The starting design is a 119-residue nanobody that lies across a helix and the neighbouring strands of its target, a bacterial BolA family transcriptional regulator.

Target: MLNHEVKQRIESGIQGAECLVSEFSGGNDHYSVVVIADAFDGQAALKRHRMIMELFQNEMNTGEVHALTIKTFTRQQWENEKQKMAAKPF

Starting nanobody: QLQLVESGGGLVQPGGSLRLSCEASGFTSLILITGWYRQAPGKQRELVAFIEDDGSTNYADSVKGRFTISRDNAKNTVYLQMNSLRPEDTAIYYCAANGLGGELLEKYWGKGTPVTVSS

Structure prediction before any mutation:
């Protein structure tokens, strides 16, 4: 899949979501995604992960998506994470 | 993979100005945050300023009003304009980028560029 196709699938499948995508193998089949949505509020990490994995069930089965590494945040969690990343002096 | 190269450091008088550059090359990661950090002799490395992919900026209190971080996406370069320099700004200045890669939210460092502010 192309990065914009991965992004659009997630943003269409999860209400109010913003998705950041990086393809890291060069083969258009290994993706890292950050998914930011307040729909994740009150949801356990396993549930959030499953909500996203289900969007790619067919592509995972065919191997069109070989790896999908997922990190999920509410809007507030994402702002906090950006501050933490910038604050690290190493 | 991702390489960051700092330039523009040097010796400058108090009250002077320098512009540091951080050029990014050879990466496949989405860069989310680029920042400038400094380490003075005998001190820990500290955050100076950072810029996010949406253009939002943040500054350490000690440099607010004197330093400006900016980005030129066409050149894959982040700048630190340092004005009204003081002896306490003397340090090695490091560029770092936080990105989305295979291990999610990775941080990459440059080798540093020295800045000396001396009367």
């Amino acid at each position: 899949m192309l990065n914009h196709e991965v992004k659009q699938r997630i943003e269409s499948g999860i209400q109010g979501a913003e998705c950041l995508v990086s393809e890291f193998s060069g083969g258009n089949d290994h993706y890292s995604v950050v998914v930011i949505a307040d729909a994740f509020d009150g949801q356990a990490a396993l549930k959030r992960h499953r909500m996203i994995m289900e969007l790619f069930q067919n592509e995972m089965n065919t191997g069109e998506v070989h790896a999908l590494t997922i990190k999920t945040f509410t809007r507030q969690q994402w702002e906090n994470e950006k501050q933490k990343m910038a604050a690290k002096p190493f | 993979q991702l390489q960051l190269v700092e330039s523009g450091g040097g010796l400058v008088q108090p009250g002077g100005s320098l512009r540091l550059s951080c050029e990014a090359s050879g990466f496949t990661s989405l860069i989310l945050i680029t920042g400038w950090y400094r380490q003075a002799p005998g001190k820990q490395r500290e955050l100076v300023a950072f810029i996010e992919d949406d253009g939002s900026t943040n500054y350490a209190d000690s440099v607010k009003g004197r330093f400006t971080i900016s980005r030129d996406n066409a050149k894959n370069t982040v700048y630190l304009q340092m004005n009204s320099l003081r002896p306490e700004d003397t340090a090695i200045y490091y560029c770092a980028a936080n990105g989305l890669g295979g291990e999610l939210l990775e941080k990459y460092w440059g080798k540093g560029t020295p800045v000396t502010v001396s009367s």

Numbering runs sequentially along each chain, not by an antibody scheme. The nanobody's L32 and I33 (CDR1) and F50 and E52 (CDR2) meet the target helix spanning W78 to A86. In CDR3, L100 and L104 cover the strands, while framework R45 and W109 meet the target's tail around P89. All structures and binding effects here come from computation, not experiment.

## I33E and L100E

If the starting design acquires I33E and L100E, which way would binding move? Sharply downward, most likely. I33 nestles against target K82, M85 and A86, and L100 against target L20, V21, S22, S32 and V34. The mutant has no reliable pose, plausibly because burying carboxylates in these patches is costly.

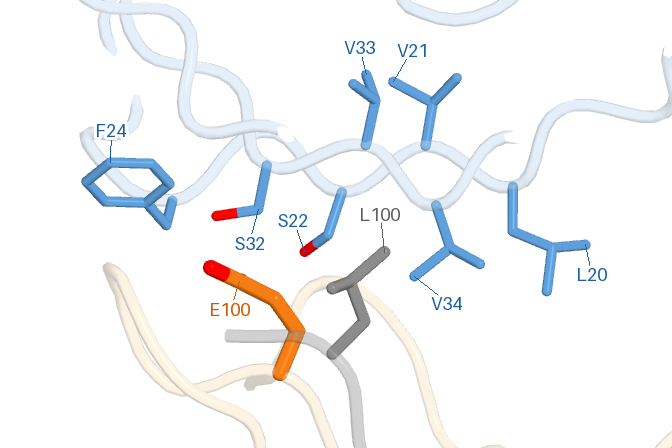
L100E, overlaid on the starting pose, with the old side chain gray, the new one orange, and target residues including L20, S22 and V34 blue. Dashes in these pictures mark polar contacts in a single prediction; the text goes by what most predictions agree on, which may be fewer bonds.

## E52D and L105I

My budget covers only improvements. Does E52D with L105I qualify? It does; predicted binding rises. D52 keeps the salt bridge to target K82 and remains near like-charged E79. I105 holds target M85 but loses W78, while the binder's L47 and F50 gain helix contacts. Neither mutation can be credited alone, and both enter the current lead.

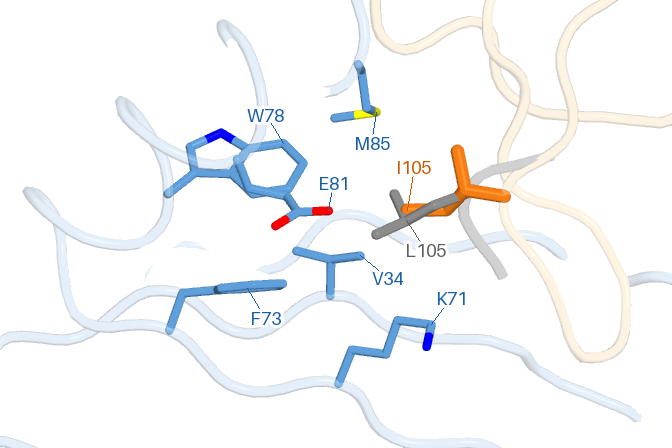
L105I beside target W78 and M85.

## L100R and G102V

Evaluate L100R with G102V: better, worse or equivalent? A worse binder, by prediction. R100 only grazes the target, giving up leucine's backbone hydrogen bond to S22 and its contacts with S32 and V34. V102 adds little. A long, charged side chain probably fits these strands poorly.

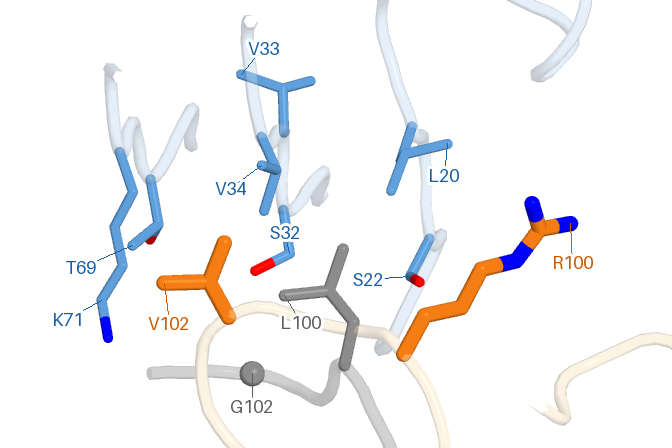
L100R and G102V near target S22, S32 and V34.

## D52Y

Suppose the current lead acquires D52Y. Where does binding go? Probably down. Tyrosine merely brushes target K82 and A86, and cannot form aspartate's salt bridge to that lysine, which suggests that the negative charge matters.

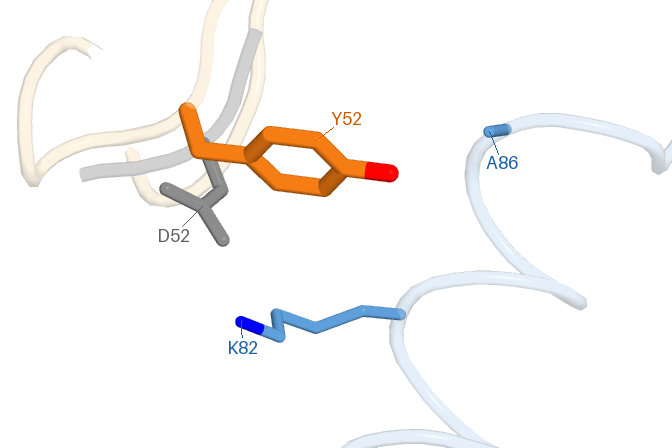
D52Y beside target K82 and A86.

## D52Y and E103T

Does D52Y with E103T merit a place in the budget? No; modelled binding falls. Y52 rests against target A86, again without the salt bridge, and T103 loses glutamate's faint contact with target T69 and K71. Since D52Y also loses alone, it is the likelier cause.

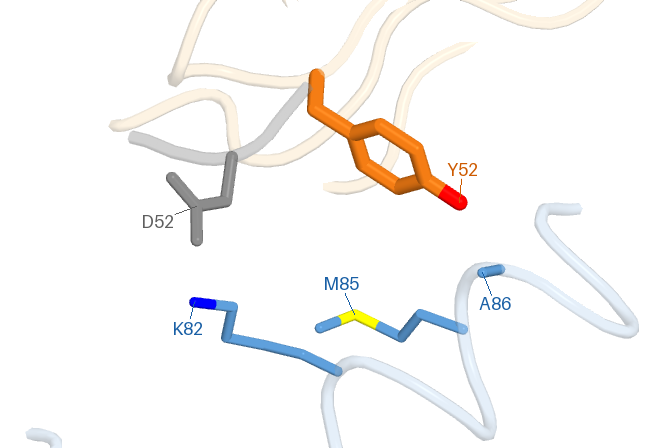
D52Y with target K82, M85 and A86.

## I33A and F50L

Is I33A with F50L better, worse or equivalent? Far worse, as computed. In the current lead, I33 and F50 together cover target K82, Q83, M85 and A86. Shrinking both presumably removes support for the helix, though no dependable pose emerges to confirm it.

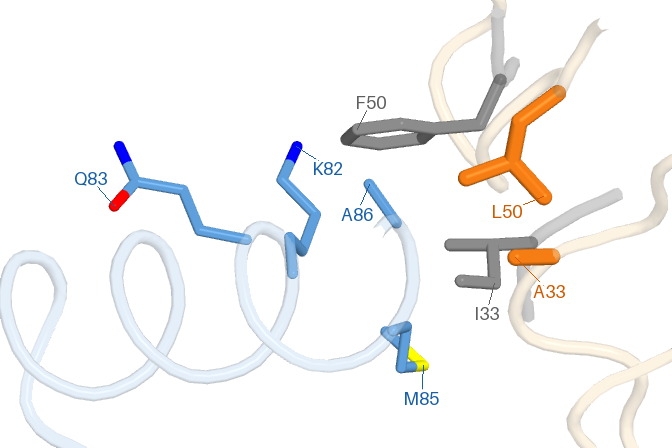
F50L and I33A facing target K82, Q83, M85 and A86.

## I33M and L100F

Which way would I33M with L100F push binding? Steeply down, most likely. The original residues fit against the target's helix and strands respectively, whereas the mutant cannot be placed with confidence. Both replacements are hydrophobic, so shape seems to matter at one site or both.

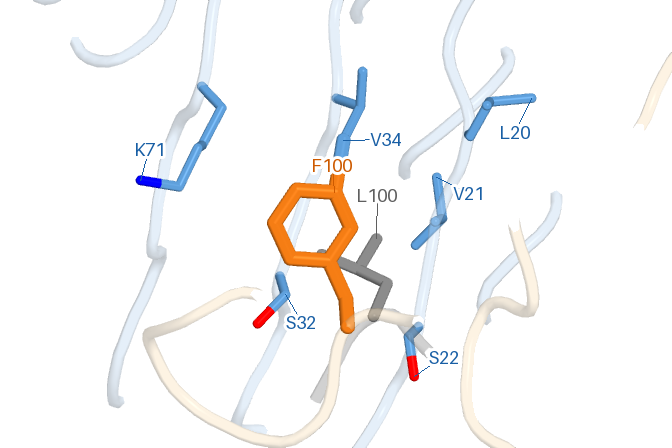
L100F near target S22, S32 and V34.

## L30I and G102L

If only gains are worth paying for, does L30I with G102L qualify? No; binding is expected to drop. I30 keeps target L20 and adds V21, and L102 settles against target F24, which glycine only skims. The binder's D53 loses target L20, but the contacts do not clearly explain the decline.

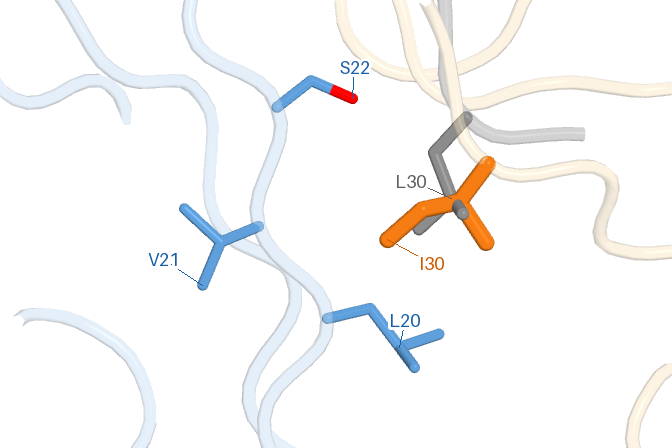
L30I beside target L20, V21 and S22.

## L32H and E103D

How does L32H with E103D compare with the current lead? It is a much worse predicted binder, with no trustworthy pose. L32 leans on target W78, while E103 hardly reaches the target. The more polar histidine is therefore the likelier culprit, although it is not tested alone.

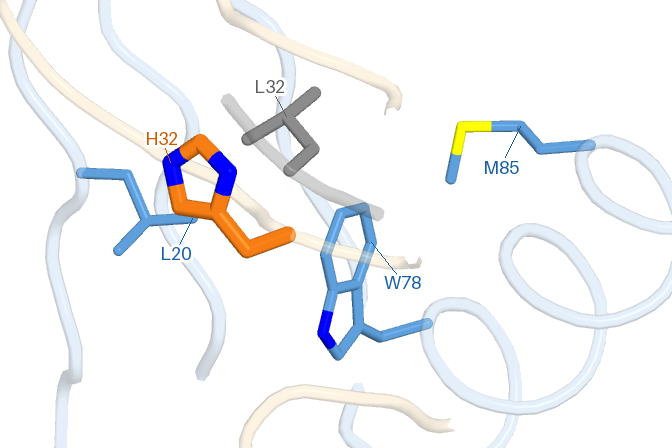
L32H among target L20, W78 and M85.

## E106K

Were the current lead to acquire E106K, how would binding move? Upward, most likely. Neither residue makes a lasting target contact from this CDR3 position, so the contacts do not explain the gain. An effect on loop shape or overall charge is possible. E106K is carried forward.

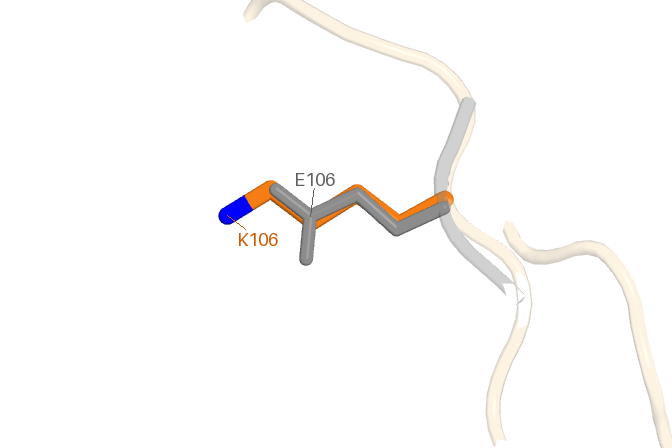
E106K, with no target residue near enough to draw.

## F50L

Does F50L qualify for an improvements-only budget? It doesn't; predicted binding plunges. Leucine keeps target A86 but loses Q83, and the binder's L32, I33 and L47 each lose a helix contact. The aromatic ring appears to help seat this whole face.

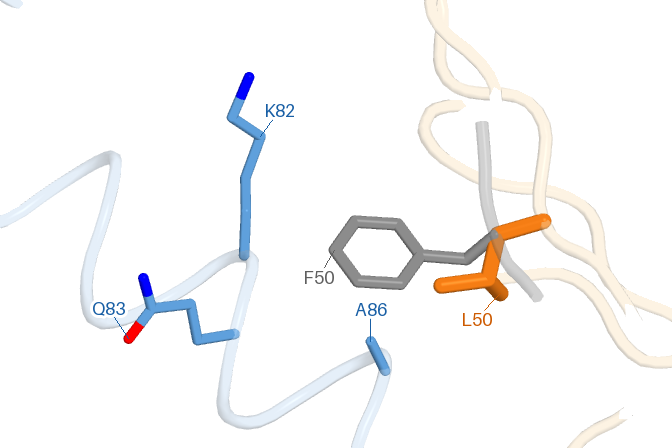
F50L beside target K82, Q83 and A86.

## T28Q and N98G

Evaluate T28Q with N98G: better, worse or equivalent? Far worse in the model. Position 28 stays at the fringe, near target S22 and E23, while G98 loses asparagine's contact with target M85. That loss, perhaps with a floppier CDR3, is the more plausible cause.

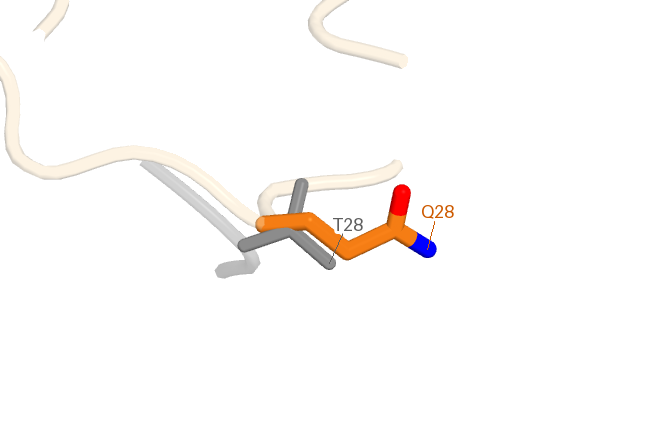
T28Q, with no target residue within drawing range.

## L30F and G101S

Where would L30F with G101S take binding? Probably far downward. F30 meets target L20 as leucine does, and S101 loses glycine's light touch on target S22 and F24. These small changes leave the drop unexplained, though ring bulk or a loop that needs glycine could contribute.

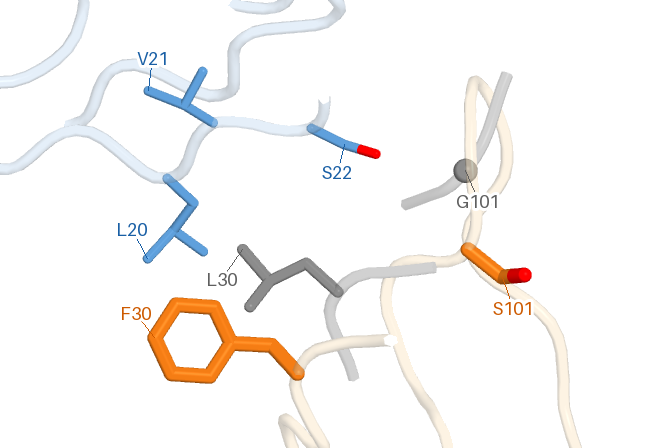
L30F and G101S near target L20, V21 and S22.

## G102I

Is G102I an improvement worth funding? No; computed binding is about flat. Isoleucine gains contact with target F24 but loses glycine's backbone hydrogen bond to target S32, which the binder's G101 takes over. The changes seem to cancel, and glycine stays.

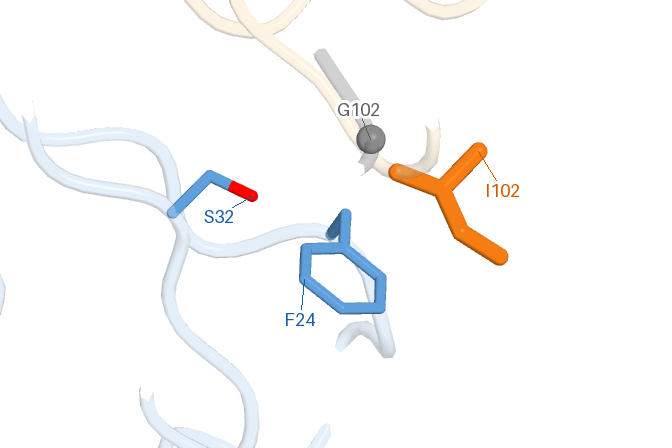
G102I beside target F24 and S32.

## E103R

Is E103R better, worse or equivalent? Roughly equivalent, by prediction. Glutamate only skirts target F24, T69 and K71, whereas arginine hydrogen-bonds to T69. That bond may just repay the cost of ordering a long side chain. The current lead is unchanged.

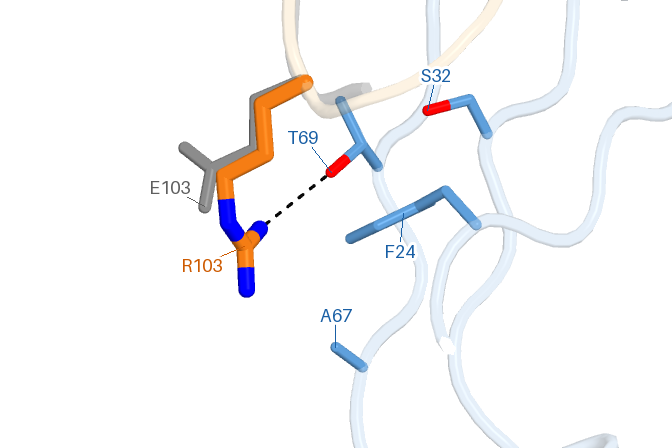
E103R near target F24 and T69.

## I33R

If the current lead takes on I33R, what happens to binding? A large fall is expected. Arginine keeps target M85 and hydrogen-bonds to the backbone of K82, but loses isoleucine's snug fit against K82 and A86. The binder's Y37 also loses its bond to target A86. This site seems to need a compact hydrophobe.

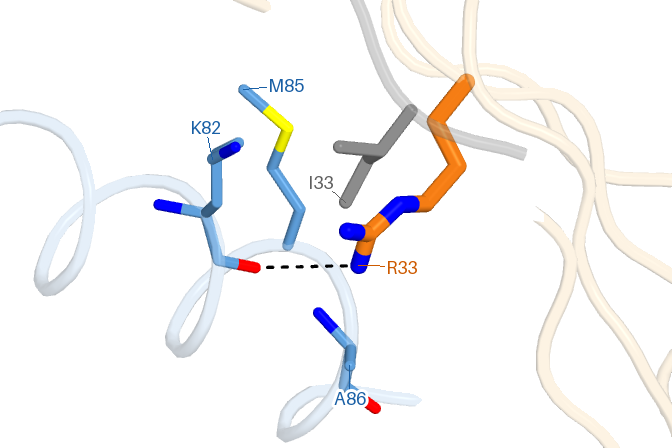
I33R against target K82, M85 and A86.

## L32I and F50Y

Does L32I with F50Y earn a share of the budget? It does; predicted binding climbs substantially. Where leucine reaches only target W78, I32 touches target L20, W78, K82 and M85, bridging strand and helix. Y50 stays aromatic and keeps target A86 while losing Q83, and CDR3 shifts its contacts on the strands. The wider reach of I32 is an attractive explanation, but neither mutation is isolated. Both join the current lead.

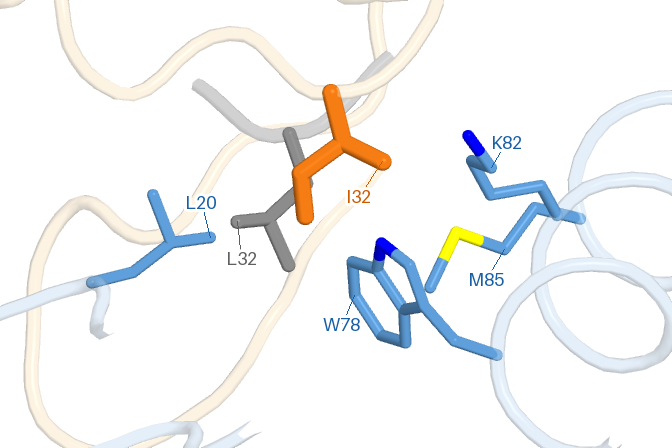
L32I among target L20, W78, K82 and M85.

## I32L and E103R

Evaluate I32L with E103R: better, worse or equivalent? A far worse binder, as modelled. L32 retreats to target W78 alone. E103 now lies against target F24 and hydrogen-bonds to S32 and T69, all of which R103 trades for a backbone bond to target K71. The earlier neutrality of E103R may therefore no longer hold, and either mutation could contribute.

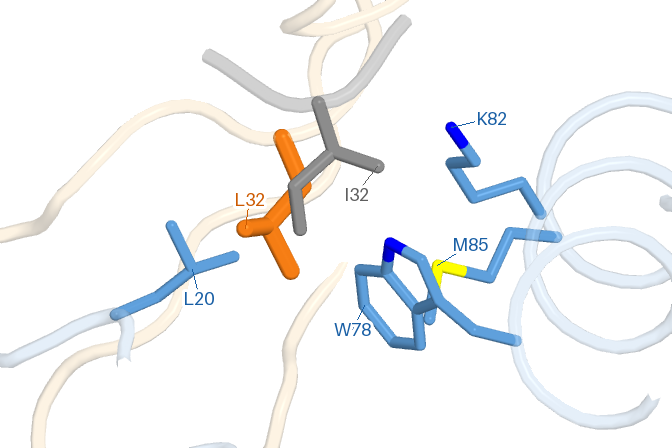
I32L with target L20, W78, K82 and M85.

## L100N

In which direction would L100N send binding? Strongly downward, most likely. Asparagine hydrogen-bonds to target S22 and S32 but gives up leucine's contact with target L20. The new polar bonds apparently cannot replace that hydrophobic fit.

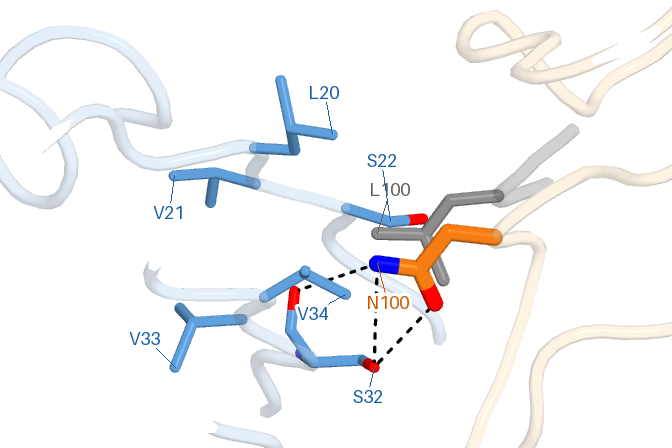
L100N beside target L20, S22 and S32.

## What the target favors

The best design carries L32I, F50Y, E52D, L105I and E106K, and is predicted to bind far better than the start.

Its sequence: QLQLVESGGGLVQPGGSLRLSCEASGFTSLIIITGWYRQAPGKQRELVAYIDDDGSTNYADSVKGRFTISRDNAKNTVYLQMNSLRPEDTAIYYCAANGLGGELIKKYWGKGTPVTVSS

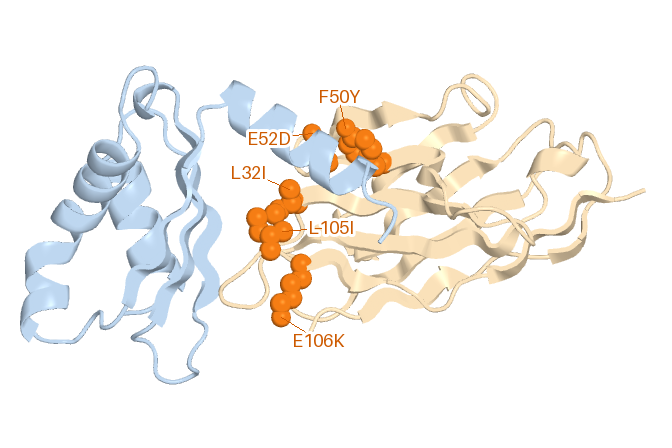
The final complex, with the target pale blue, the nanobody pale orange and side chains that differ from the start as orange spheres.

The predictions favor a closely fitted hydrophobic face against the target helix: isoleucine at binder positions 32 and 33, and an aromatic ring at 50. They also favor aspartate at 52, which joins the binder's D53 and D54 in pairing with target K82. On the strands, leucine at 100 fares better than every mutant that replaces it. The binder's N98 and I105 support target M85, while its Y37, R45, K107 and W109 hold the helix end and tail.

The models disfavor charge or altered size at 33 and 100, a smaller residue at 50, and loss of the acid at 52. Positions 102 and 103 tolerate some change, at least while loosely engaged, but an added contact or hydrogen bond does not by itself improve predicted binding.